# A nanobody against an anti-sigma factor antagonist

A glutamate projects from a β-strand of the target, an anti-sigma factor antagonist from Bacillota, beside a surface of helices and loops. This case follows a nanobody at that site. All structures, and all gains, losses and neutral effects, are computed rather than measured.

Target: MPLTVKKQGEKLVASIRGDIDHHSALALRNAIDEAISRFRSKTLVLDFSEVTFMDSSGVGLVLGRYRNICAYGGELELRGLSLRHMKIMKLSGIEKIAKIKGGEENVKAAK

Starting nanobody: EVQLVESGGGQVETGGSLRLSCQASGSVSEILRIAWFRQRPGKEREFVATITFALDFTTYGSSVKGRFTISRDNAKSTVYLQMNSLKPEDTAVYYCYAQTQDSRSWGQGTQVTVSS

Numbering is sequential along each chain, with no antibody scheme applied. The glutamate is target E75, initially met by binder R33, Y97, Q99 and R104. The binder's CDR2 lies against target helical residues Y66, R67, C70, K96 and I97, while Q101 in CDR3 reaches the backbone around target E95 to I100. Each mutant is made from, and compared with, the incumbent, the best design so far.

## Y97F+R104M

Grafting Y97F+R104M onto the starting design greatly loosens its predicted grip. These CDR3 positions supplied a hydrogen bond and a salt bridge to target E75. The mutations remove the hydroxyl and the charge, plausibly leaving the carboxylate short of partners, but no reliable pose emerges and their effects cannot be separated.

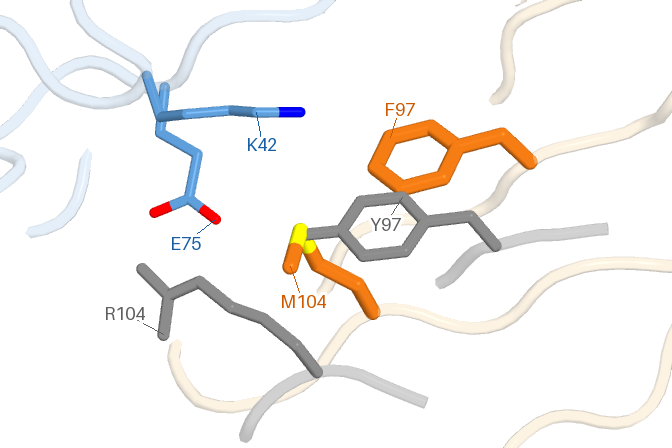
Y97F+R104M near target K42 and E75, with old side chains gray, new ones orange and target residues blue. These views use one predicted model apiece and draw its polar contacts as dashes; a bond that most other predictions lack is treated as absent in the text.

## L55I+Q99R

Modeling suggests that with L55I+Q99R the binder gains considerable affinity. In CDR2, I55 keeps leucine's contact with target I97 and adds Y66. In CDR3, R99 adds a salt bridge to glutamine's packing against target E75. Binder Q101 and D102 also form new polar contacts with target K99. Either closer packing or charge pairing could explain the gain, and the pair becomes the incumbent.

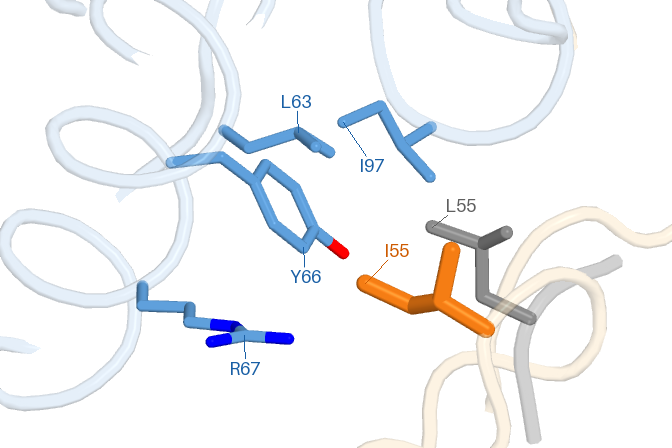
L55I beside target L63, Y66, R67 and I97.

## Q101H

The predicted interaction suffers with Q101H. Glutamine hydrogen-bonds to the backbone of target E95 and A98, and through its own backbone to K99. Histidine merely grazes E95, and the D102 salt bridge disappears. A rigid ring probably cannot place its polar atoms where the flexible amide does.

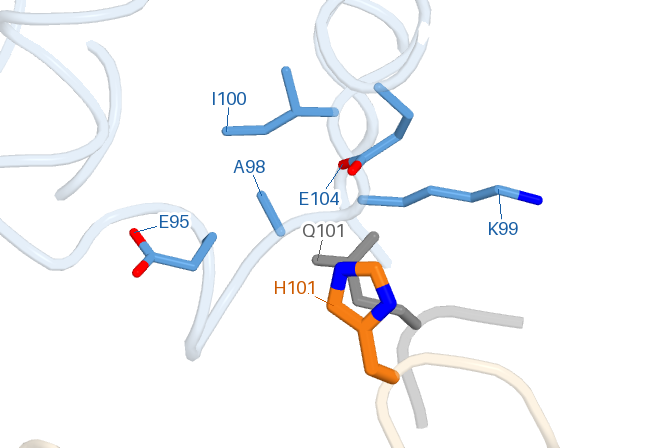
Q101H near target E95, A98, K99 and I100.

## F53P+F57L

F53P+F57L is probably a better binder, by prediction, and is carried forward. Both positions lie in CDR2. F57 rested on target R67 and C70, whereas L57 rests on Y66 and R67. Position 53 makes no lasting contact before or after. Leucine may fit the helix better, or proline may stiffen the loop.

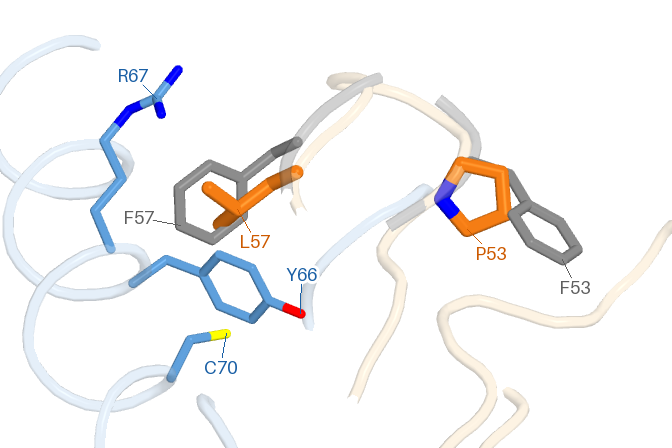
F53P+F57L with target Y66, R67 and C70.

## R33G+L57S

Adding R33G+L57S sharply weakens the modeled grip, and the complex has no dependable pose. Glycine removes the CDR1 arginine that bound target E75 and the G73 backbone. Serine replaces the leucine covering Y66 and R67 with a small polar group. Either loss could be responsible.

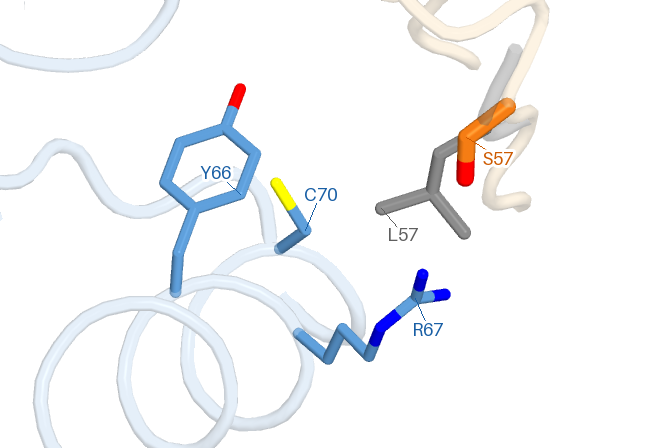
L57S laid onto the earlier design's pose, beside target Y66, R67 and C70.

## Q101R

Upon Q101R, the binder is predicted to lose much of its affinity. The incumbent's glutamine bonds to the backbone of target E95, A98 and I100, while the mutant cannot be placed with confidence. Arginine is longer, and its side chain donates hydrogen bonds without accepting them, probably a poor match for this backbone.

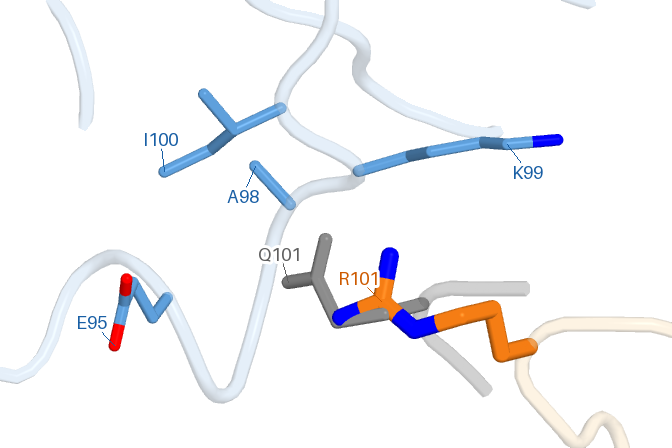
Q101R near target E95, A98, K99 and I100.

## I55V+Q101Y

The computed interaction is poorer for I55V+Q101Y. The shorter V55 retains target I97 but no longer reaches Y66. Y101 lies against target E95 and K99 and bonds to the I100 backbone, but gives up glutamine's other hydrogen bonds. Both losses may contribute.

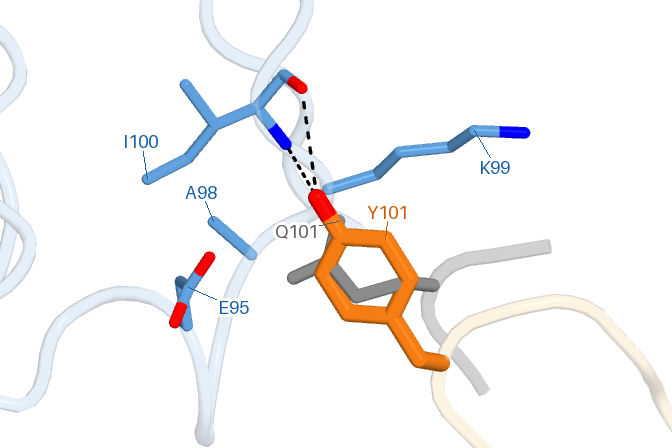
Q101Y beside target E95, A98, K99 and I100.

## D102E+R104E

D102E+R104E is expected to be a worse binder. These CDR3 residues formed salt bridges, D102 with target K99 and R104 with target E75. Neither glutamate holds a stable contact. Reversing the charge next to E75 should be unfavorable, though the longer acid at 102 may share the cost.

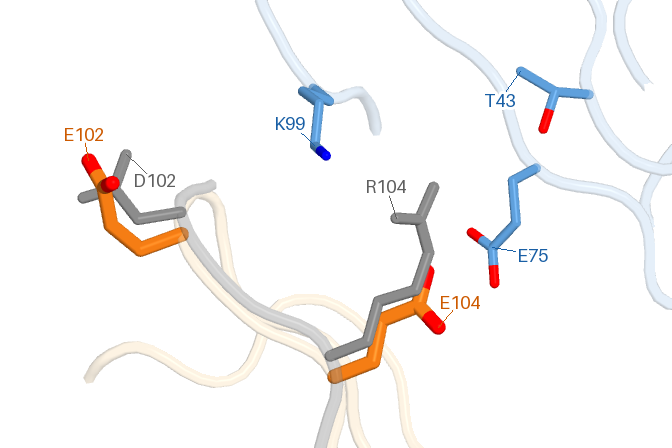
D102E+R104E near target T43, E75 and K99.

## L32M

Introducing L32M into CDR1 improves the predicted grip, and the mutant becomes the incumbent. Leucine touched target K96 and A98, and methionine keeps these and adds I97. Its longer, unbranched side chain probably follows the end of the helix more closely.

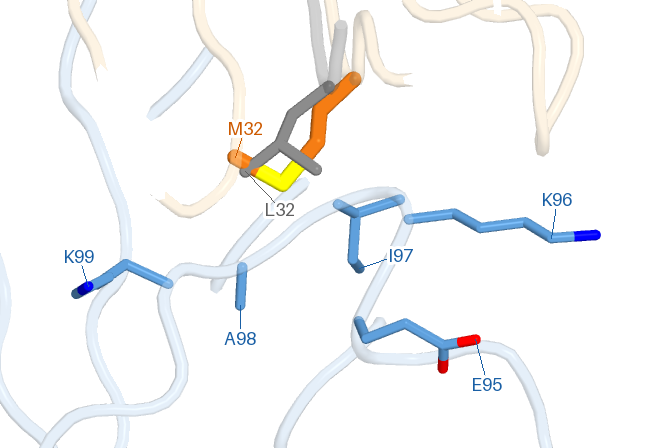
L32M against the target stretch from E95 to K99.

## E30K

Modeling suggests that with E30K the binder retains about the same affinity. Neither side chain at this CDR1 position settles against the target, which probably explains why a charge reversal matters so little. The incumbent stays.

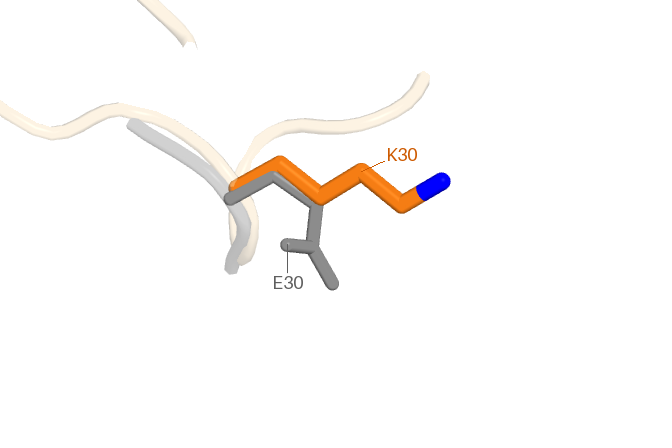
E30K, with no target residue near enough to draw.

## E30K+I34V

The predicted interaction is essentially unaffected by E30K+I34V. Position 34, also in CDR1, loses a methyl group, but neither position engages the target before or after. The pair is not kept.

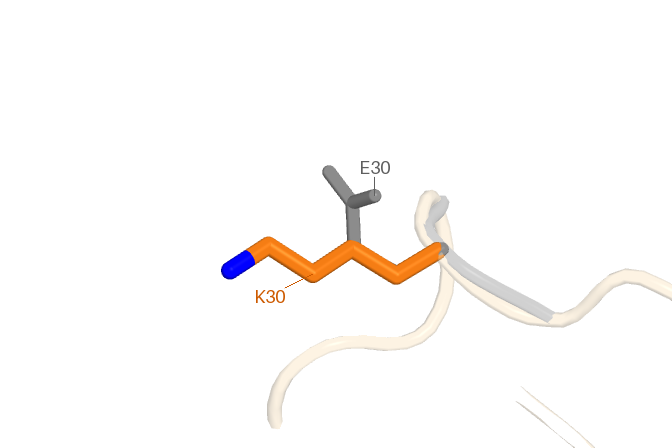
E30K in the double mutant, with no target residue within drawing range.

## I34V

I34V alone is probably neutral, according to the model, and is also set aside. Valine, like isoleucine, makes no persistent target contact. With both single mutants neutral, the pair is unlikely to conceal opposing effects.

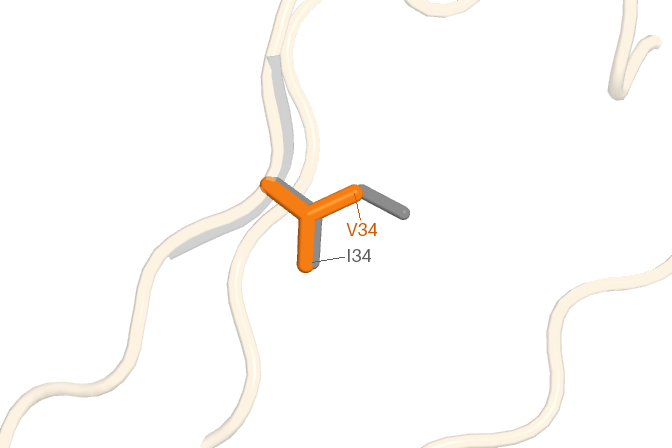
I34V, with no target residue close enough to show.

## T52I

Grafting T52I onto the incumbent greatly loosens its predicted grip. This CDR2 threonine hydrogen-bonds to target Y66 and nestles against Y66 and I97. Isoleucine keeps only the Y66 packing, and binder L57 loses touch with Y66 and R67. The larger, nonpolar side chain appears to both forfeit a bond and disturb its neighbors.

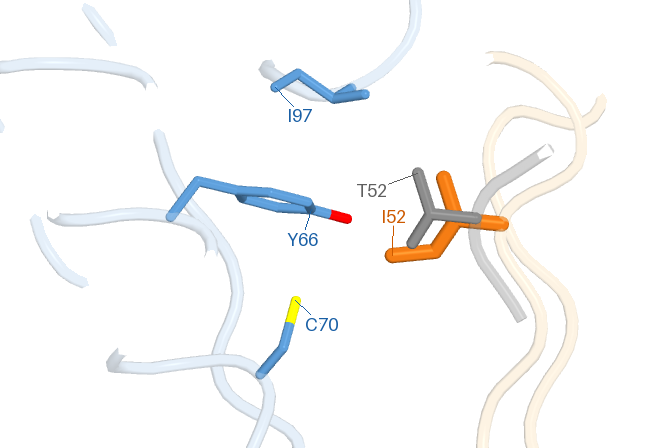
T52I among target Y66, C70 and I97.

## T52N+A54V

With T52N+A54V, modeled affinity falls steeply. N52 preserves the hydrogen bond to target Y66 but loses threonine's packing, while V54, like alanine, touches target K96. Binder T59 loses its bond to the C70 backbone. Keeping the Y66 bond is not enough here, and extra bulk at either position may unsettle CDR2.

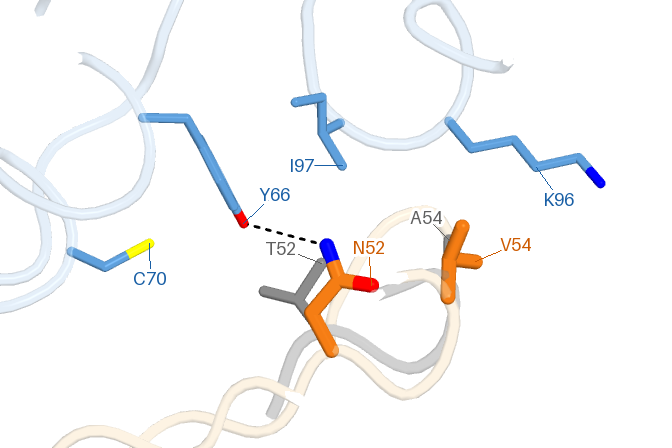
T52N+A54V beside target Y66, C70, K96 and I97.

## Q101D

The predicted interaction suffers badly with Q101D. Aspartate only brushes target K99 and I100, and glutamine's hydrogen bonds vanish. Binder R33 also loses its salt bridge to E75, and L57 and T59 lose contacts with C70. A short carboxylate cannot donate to backbone carbonyls, and the mismatch seems to spread across the interface.

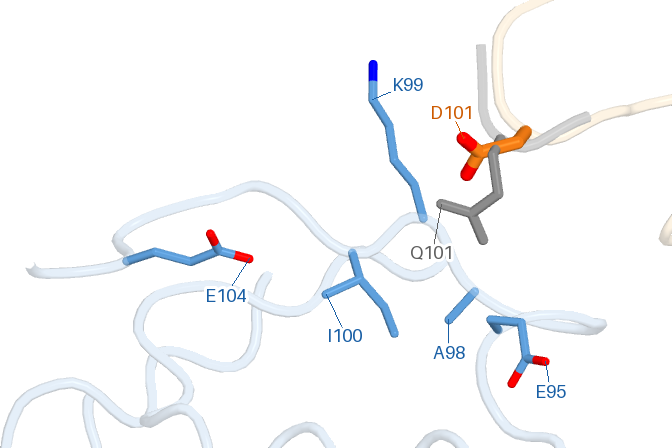
Q101D near target E95, A98, K99 and I100.

## R99Y+D102R

R99Y+D102R is predicted to be roughly neutral and is not adopted. Y99 trades arginine's salt bridge for packing on target E75, and R33 loses its bridge too. D102 was by now barely reaching target K99, and R102 finds no lasting partner. New packing of binder I55 on L63 and T59 on A71 may compensate, but the contacts do not fully explain the tolerance.

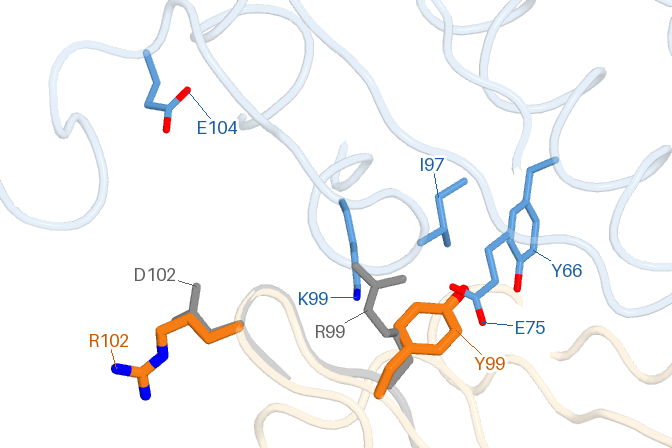
R99Y+D102R with target Y66, E75, I97 and K99.

## T59S+Y97F

Adding T59S+Y97F leaves the predicted grip about unchanged, so the incumbent stands. In CDR2, S59 still touches target C70 but lacks threonine's backbone hydrogen bond. F97 loses tyrosine's bond to target E75. Both bonds appear dispensable here. This points toward R104M in the earlier Y97F+R104M loss, although that mutant also lacked R99.

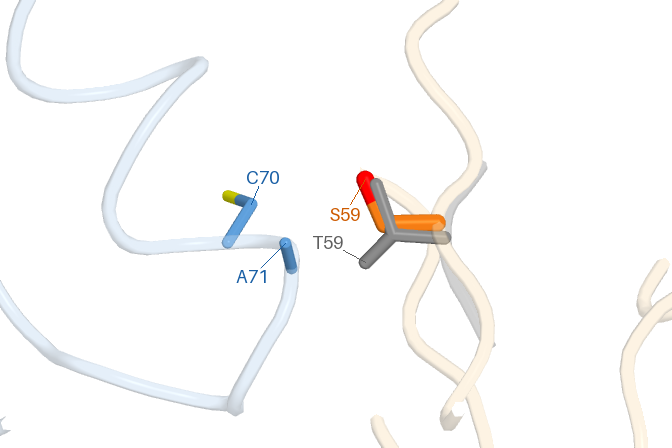
T59S beside target C70 and A71.

## The final design

The best design carries L32M+F53P+L55I+F57L+Q99R. It is predicted to bind far better than the start, with a confidently modeled interface.

Final nanobody: EVQLVESGGGQVETGGSLRLSCQASGSVSEIMRIAWFRQRPGKEREFVATITPAIDLTTYGSSVKGRFTISRDNAKSTVYLQMNSLKPEDTAVYYCYARTQDSRSWGQGTQVTVSS

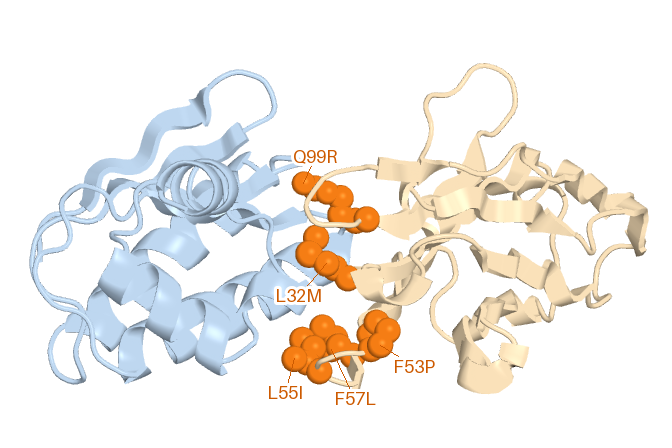
The final complex, with the target pale blue, the binder pale orange and side chains that differ from the start as orange spheres.

## What the target wants

The predictions favor glutamine at binder position 101, where a neutral amide can bond to the backbone around target E95 to I100. Every mutant bearing histidine, arginine, tyrosine or aspartate there fares worse.

Over target Y66, R67, C70 and I97, they favor a small hydroxyl-bearing threonine at 52, flanked by aliphatic I55 and L57. At 32, methionine is preferred to leucine against target K96 to A98. Larger residues at 52 are best avoided, as is shortening 55 or 57, though that evidence comes from double mutants.

Around target E75, the predictions favor a positive cluster of R33, R99 and R104. No single mutant isolates these arginines, and R99 can be replaced in one pairing, but mutants lacking R33 or R104 all lose ground. The tested changes at 30 and 34 make little difference, as does T59S+Y97F.